The target is an MmcQ/YjbR family DNA-binding protein from Actinomycetes.

Target sequence: MARSRKARESDIDEVALALPRTTKVPGWAGLPSYQVSRKFFVGYRSPRPDALDAATGERLTDVLVFRVPDEGDKLAFVQGDGPWFTTDHVNGYNAVLLRLAHLGQLTRDELAEVIEDAWRSQAPKTVVRRWEDERPS

Starting minibinder: SREEAREALAEMSREFFSDLYDAQILGPGGVSPSAYERAFRALVRRFAESQGISYAEAEEEVKESLIEELEKNTEEDDLEARIRRFLQ

The two are predicted to dock like this:
Amino acid sequence: MARSRKARESDIDEVALALPRTTKVPGWAGLPSYQVSRKFFVGYRSPRPDALDAATGERLTDVLVFRVPDEGDKLAFVQGDGPWFTTDHVNGYNAVLLRLAHLGQLTRDELAEVIEDAWRSQAPKTVVRRWEDERPS
Amino acid sequence: SREEAREALAEMSREFFSDLYDAQILGPGGVSPSAYERAFRALVRRFAESQGISYAEAEEEVKESLIEELEKNTEEDDLEARIRRFLQ
Repeated sequence: MARSRKARESDIDEVALALPRTTKVPGWAGLPSYQVSRKFFVGYRSPRPDALDAATGERLTDVLVFRVPDEGDKLAFVQGDGPWFTTDHVNGYNAVLLRLAHLGQLTRDELAEVIEDAWRSQAPKTVVRRWEDERPS
Repeated sequence: SREEAREALAEMSREFFSDLYDAQILGPGGVSPSAYERAFRALVRRFAESQGISYAEAEEEVKESLIEELEKNTEEDDLEARIRRFLQ
């Protein structure tokens, strides 16, 4: 029985691009973003003053953004034991933040589930239904 | 100093795009023309006040700085293309 290993940065690209109608496009400052039918679901956030390194006071440069379906899901991520966070700027949005430096606190399968849920929240419902019908149980 | 003003404007320009990109990603339905046009005018007013120059003088400097930020990307998305057209 295979155990899921720790997530790593290359898993983001691999999982996202395996999802139907997903494209990798440059976002702000040329950083990678992933869209389904032109709707963003995961990507790299440019450095911002609301997300600072506690030790240096400098803006974090390794922040990822993931769509979540609703506020309930957001609270479950942020109030859980994992590395998910939000900021004052992001608190009003259905999205959660994760540092690349903390990515290995997730397993590969946990990261894949989050990316798939983000994609599901943005993809056309017919595309989602077809994808779910075709998956092994 | 002039160097300090240029550096401050470059940072304000980076924040302008970052704020709009966050709204595009995180907001319900993206960024409308009225939204980025209002953000632009607010930026021009802030810069004009900070430098003690006219709105028209500040507008020209802000446009140049925003265009410079757009030119740092090797690929341009739809929002950036719309903003470039607005600035010209």

All structures and outcomes here are computed predictions, with no experimental confirmation.

## Variant 1

The binder receives E15→Q + F17→V in helix 1, where E15 forms a salt bridge with target R59 and F17 grazes target W28. It would seem that the pair leaves predicted affinity lower. No reliable pose emerges; the lost charge may matter, but the changes cannot be separated. The start remains the incumbent, the best design so far.

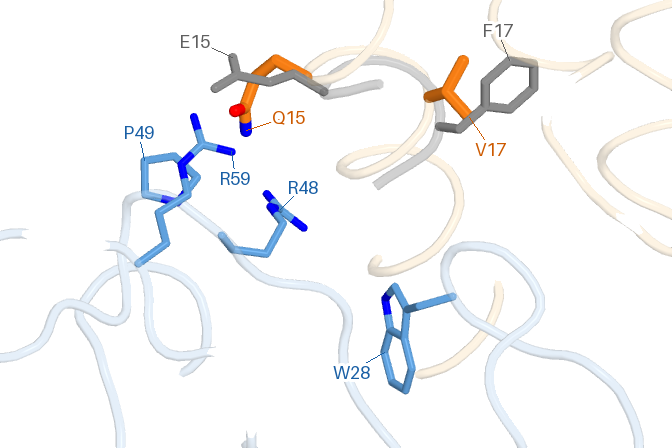
E15→Q + F17→V, with old side chains gray, new ones orange, and target W28, R48, P49 and R59 blue. Dashes in these pictures mark polar contacts in a single prediction; the description keeps to bonds found in a majority of the models.

## Variant 2

Binder Y21 rests on target G27 and W28, while D78 in helix 4 has no lasting contact. Through Y21→F + D78→E the binder is modified, and its predicted affinity holds about steady. F21 keeps the same packing, suggesting that the hydroxyl is dispensable. Neither change is kept.

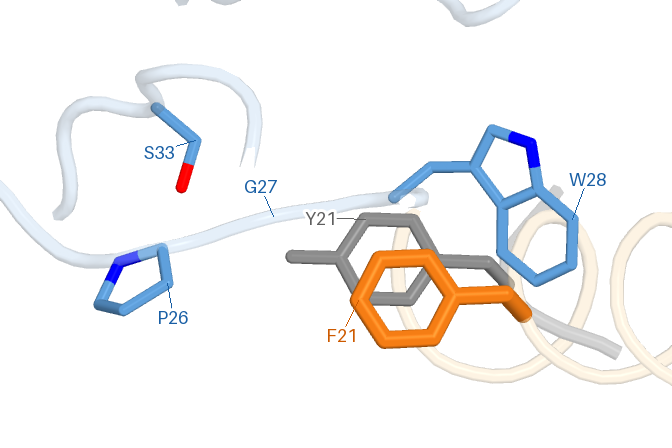
Y21→F with target P26, G27, W28 and S33.

## Variant 3

Binder L26, in helix 1, lies against target V65, Y93 and A95. The L26→V variant loses predicted affinity and is dropped. Its placement is uncertain, but the shorter, β-branched valine may reach this hydrophobic patch poorly.

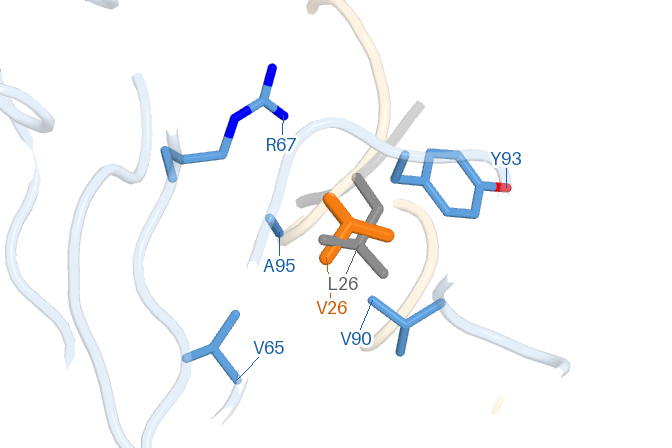
L26→V with target V65, R67, Y93 and A95.

## Variant 4

E75→L replaces a binder loop residue with no stable target contact. It would seem that this leaves predicted affinity far higher, and the variant becomes the incumbent. L75 packs against target W28, as does binder N73, while binder T74 meets target P26. Leucine probably covers the indole better than a charged glutamate can, drawing the loop into the interface.

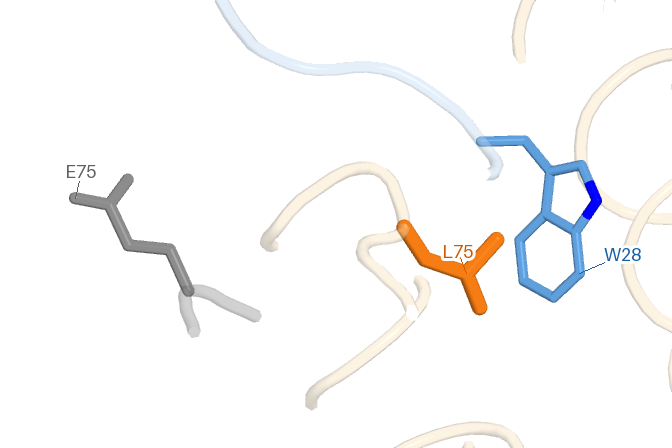
E75→L beside target W28, with the old binder laid onto the new pose.

## Variant 5

In the incumbent, L26 touches target F40, V65, R67, Y93 and A95. The binder is modified through L26→Q, and its predicted affinity falls sharply. Q26 holds only target Y93, with a hydrogen bond and packing. The pose moves, and binder E11 loses its salt bridge to target R59. A polar amide seems ill suited to this patch, and L26 stays.

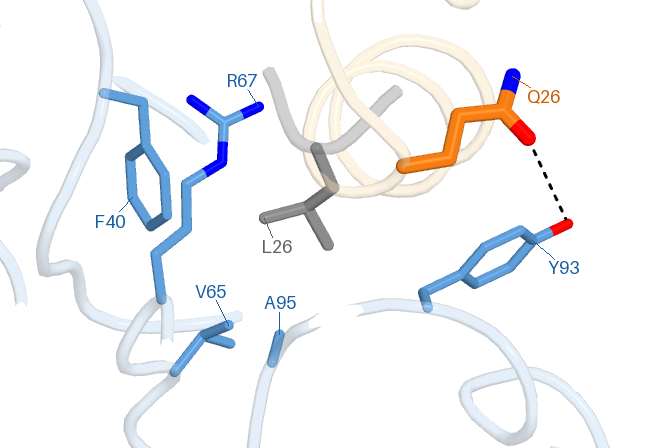
L26→Q with target F40, V65, R67, Y93 and A95.

## Variant 6

Binder Y21 sits on target G27 and W28, and binder T74 on target P26. The Y21→E + T74→G variant loses much predicted affinity and is set aside. E21 keeps both partners and hydrogen-bonds to the W28 backbone, while G74 only skims target W28 and A29. A carboxylate may replace the ring poorly, though neither change is isolated.

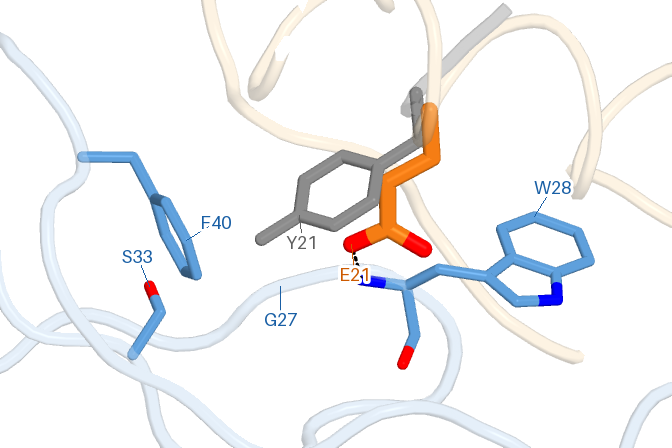
Y21→E with target G27, W28, S33 and F40.

## Variant 7

Y21→W + N73→V alters two binder residues touching target W28, the second in helix 3. It would seem that the pair leaves predicted affinity far lower, so the incumbent stands. Both still touch W28, but W21 trades target G27 for F40. The larger ring may fit badly, or valine may strain the helix.

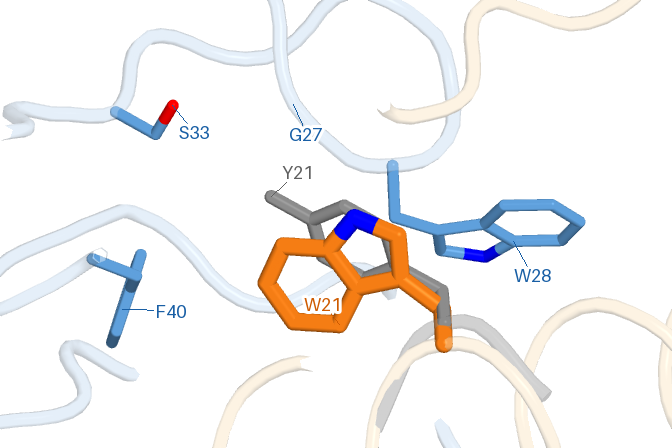
Y21→W with target G27, W28, S33 and F40.

## Variant 8

Binder E15 pairs with target R48 and R59; binder D22 pairs with target R45 and R48 and hydrogen-bonds to H89. Through E15→D + D22→T helix 1 is modified, and predicted affinity rises. Both changes enter the incumbent. D15 keeps the R59 bridge and rests on target P49, T22 packs against target H89 and Y93, and binder S18 gains a hydrogen bond to R48. Closer packing may outweigh the lost salt bridges, though the credit cannot be divided.

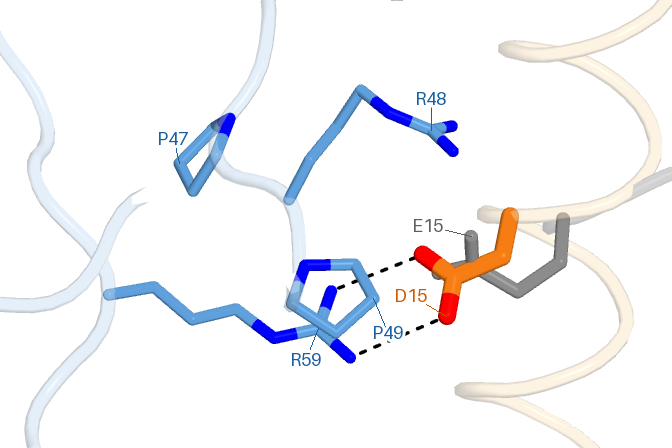
E15→D with target P47, R48, P49 and R59.

## Variant 9

Binder R14 leans on target W28, and binder L26 on target F40, R67, Y93 and A95. The R14→K + L26→F variant loses much predicted affinity and is dropped. K14 hardly reaches W28. F26 occupies the patch without leucine's backbone hydrogen bond to R67, and binder T74 and D78 lose links to target A29 and R38, respectively. The bulkier ring may disturb the binder's seating, although K14 could contribute.

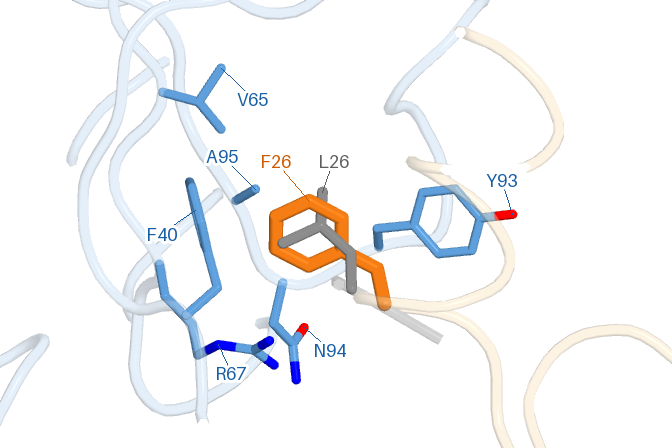
L26→F with target F40, V65, R67, Y93 and A95.

## Variant 10

D19→G + L26→F changes the same leucine along with binder D19, which forms a salt bridge with target R48 and a hydrogen bond with H89. Predicted affinity would seem to end up far lower, and the incumbent stands. There is no dependable pose to inspect. Glycine removes the charge and may loosen helix 1, perhaps compounding a poor fit of F26.

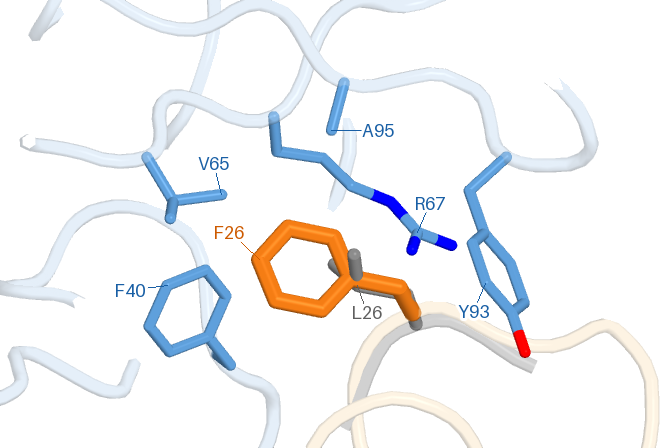
L26→F laid onto the earlier pose, with target F40, V65, R67, Y93 and A95.

## Variant 11

Binder E11 pairs with target R59, and binder N73 touches target W28 and A29. With E11→T + N73→I, predicted affinity holds roughly steady, and neither change is kept. T11 only brushes R59, I73 stays on W28, and binder Y21 gains a hydrogen bond to the W28 backbone. The salt bridge may be dispensable, or offset by new contacts.

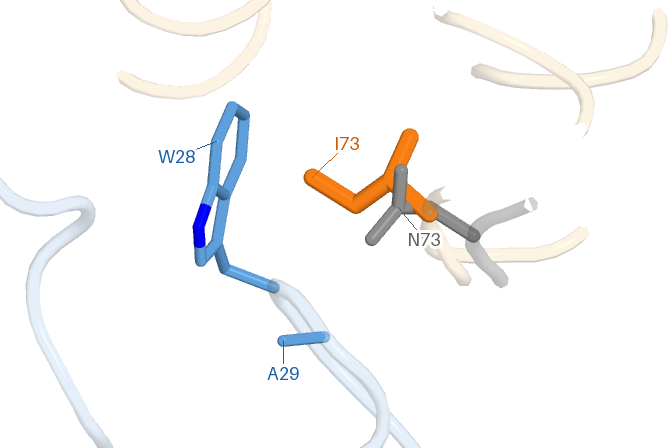
N73→I with target W28 and A29.

## Variant 12

Binder Y21 covers target G27 and W28. The Y21→G variant loses predicted affinity heavily and is discarded. G21 scarcely meets W28 and the pose moves, taking binder R14 and F17 off W28 and binder T22 off target H89. The ring appears to anchor helix 1, which glycine may also destabilize.

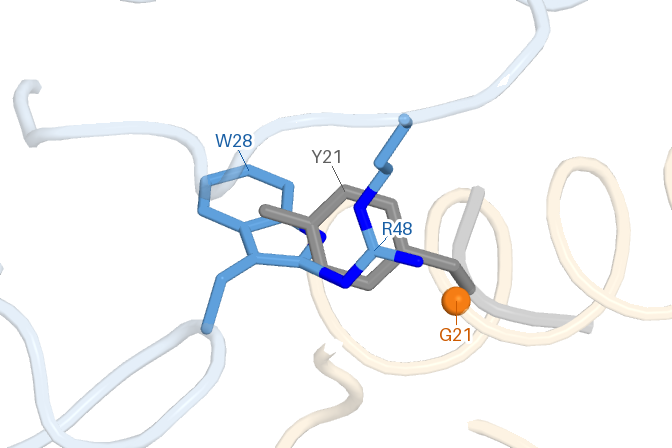
Y21→G with target W28 and R48, the old binder laid onto the new pose.

## Variant 13

E69→I replaces a residue in binder helix 3 that has no persistent target contact. It would seem that this leaves predicted affinity about where it was, so E69 stays. I69 reaches target W28, but perhaps adds little to a ring already well covered.

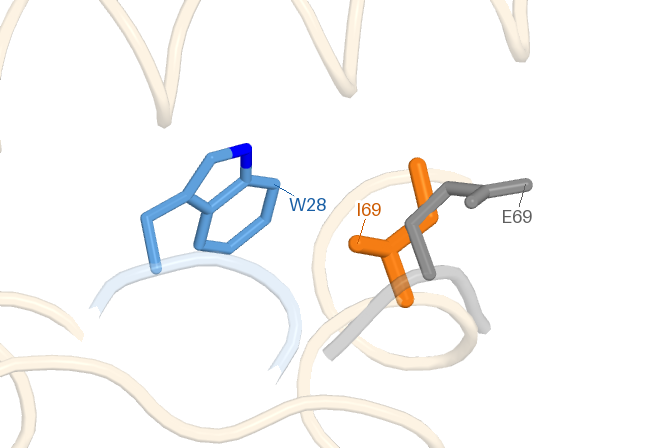
E69→I beside target W28.

## Variant 14

Binder R14 touches target W28, and binder L26 fills the patch around target F40 and Y93. Through R14→E + L26→D both become acidic, and predicted affinity falls steeply. The variant cannot be placed reliably and is dropped. Burying a charge at position 26 is a plausible cost, consistent with Q26, though E14 may add to it.

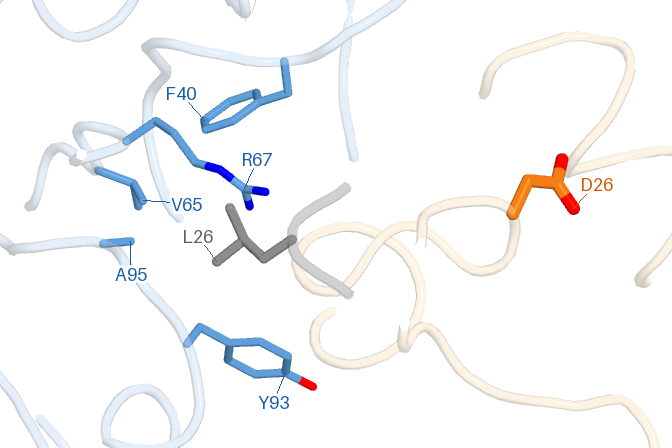
L26→D laid onto the earlier pose, with target F40, V65, R67, Y93 and A95.

## Variant 15

Binder E11 bridges to target R59, and binder Y21 lies on target G27 and W28. The E11→R + Y21→F variant loses much predicted affinity and is not kept. F21 preserves the packing, while R11 puts a positive charge beside R59. Since variant 2 tolerates F21, repulsion is the likelier cause.

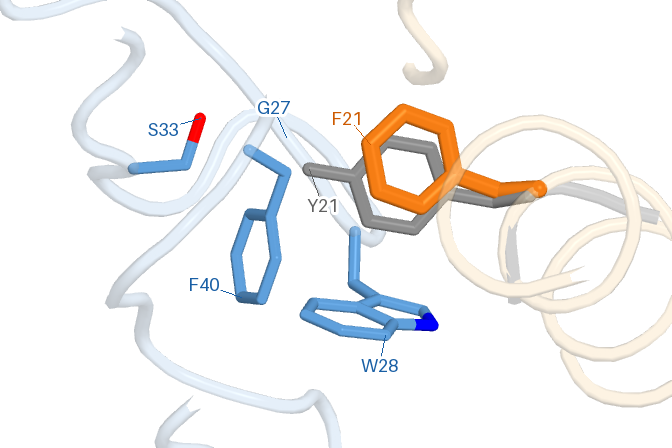
Y21→F with target G27, W28, S33 and F40.

## Variant 16

D19→A + T22→D changes binder D19, bonded to target R48 and H89, and binder T22, packed against target H89 and Y93. It would seem that this leaves predicted affinity far lower, and the incumbent stands. In a shifted pose, A19 has no lasting contact and D22 only grazes target W28, Q35 and F40. Earlier designs accommodate D22, so losing D19 may be the larger cost.

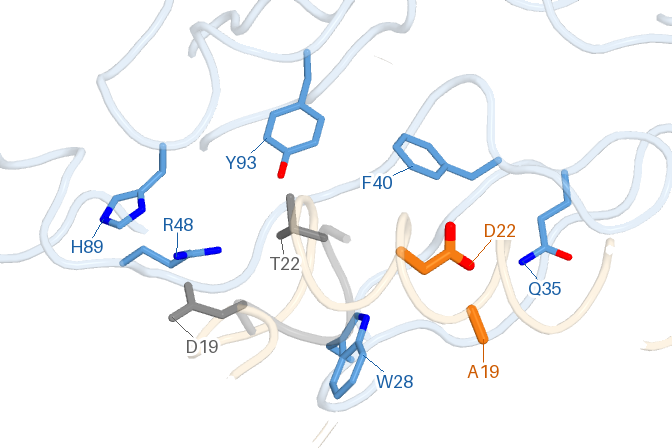
D19→A + T22→D with target W28, Q35, F40, R48, H89 and Y93.

## Variant 17

Binder D15 engages target P49 and R59, and binder N73 target W28 and A29. The binder is modified through D15→Q + N73→W, and its predicted affinity falls sharply. No trustworthy pose results, and neither change is kept. As in variant 1, Q15 removes a charge facing R59, but tryptophan might also crowd the site.

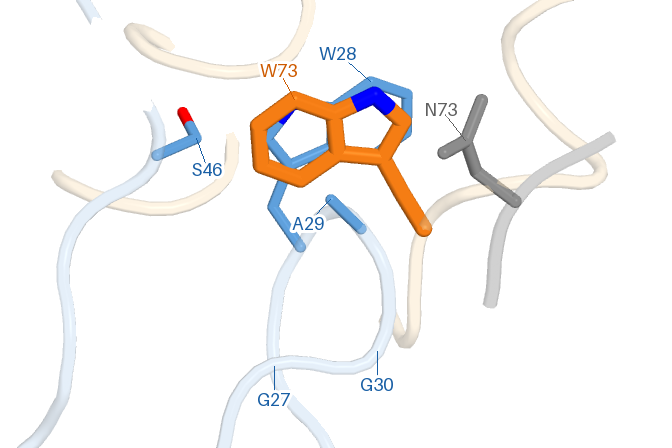
N73→W laid onto the earlier pose, with target G27, W28, A29 and G30.

## Variant 18

Binder Y21 and N73 both touch target W28. The Y21→M + N73→M variant loses predicted affinity and is dropped. M21 still packs against target G27 and W28, but M73 disengages, and binder R14 and F17 leave W28. A flexible chain may only partly replace the ring, and the lost N73 contact may also count.

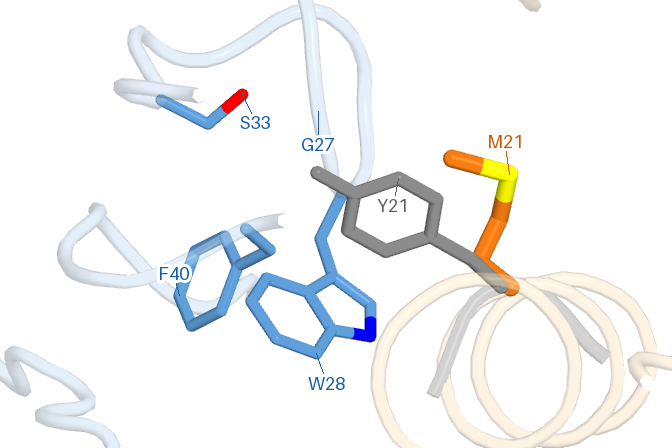
Y21→M with target G27, W28, S33 and F40.

## Variant 19

Y36→I + T74→G changes binder Y36, in helix 2 with no stable target contact, and binder T74, which touches target P26 and shares a backbone hydrogen bond with A29. It would seem that the pair leaves predicted affinity higher, and it enters the incumbent. I36 stays off the interface, G74 keeps the A29 bond, and binder N73 gains a backbone hydrogen bond with target G30. Glycine may let the loop settle along the target strand, which would point to E21 for the loss in variant 6. The contacts do not explain any effect of I36.

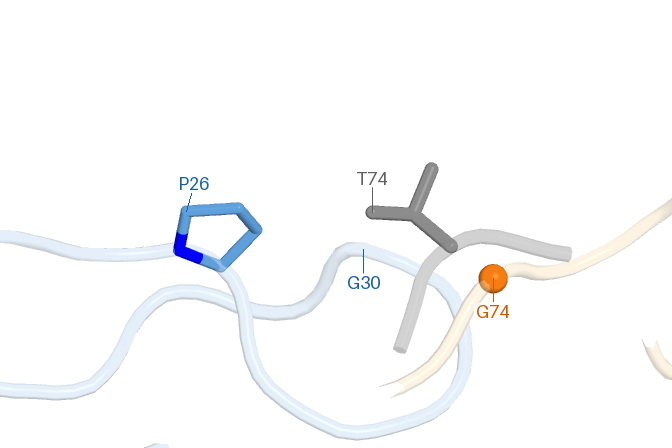
T74→G with target P26 and G30.

## The resulting design

Variant 19 is the best overall, with predicted affinity far above the start. It carries E15→D + D22→T + Y36→I + T74→G + E75→L.

Final sequence: SREEAREALAEMSRDFFSDLYTAQILGPGGVSPSAIERAFRALVRRFAESQGISYAEAEEEVKESLIEELEKNGLEDDLEARIRRFLQ

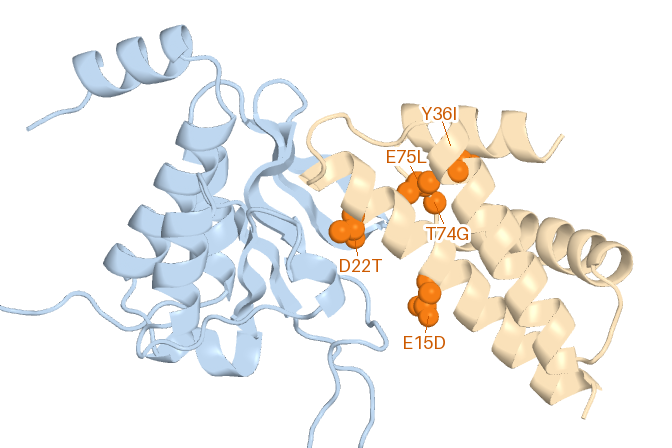
The final complex, with the target pale blue, the binder pale orange and side chains that differ from the start as orange spheres.

## What the target wants

The predictions favor a binder that covers two hydrophobic sites. Around target W28, they favor tyrosine or phenylalanine at binder position 21 and leucine at 75, the only gain traced to a single change. At the patch of target F40, Y93 and A95, they favor leucine at binder position 26.

Around these anchors, they favor acidic binder residues at 15 and 19, facing target R59 and R48, and threonine at 22 against target H89 and Y93. Glycine at binder position 74 appears to suit backbone pairing with target A29 and G30. These preferences rest on paired changes and are less certain.

The predictions disfavor removing the ring at binder position 21 and making 26 shorter or polar. Paired changes also argue against extra bulk or a negative charge at either anchor, and against a positive charge at binder position 11, beside target R59.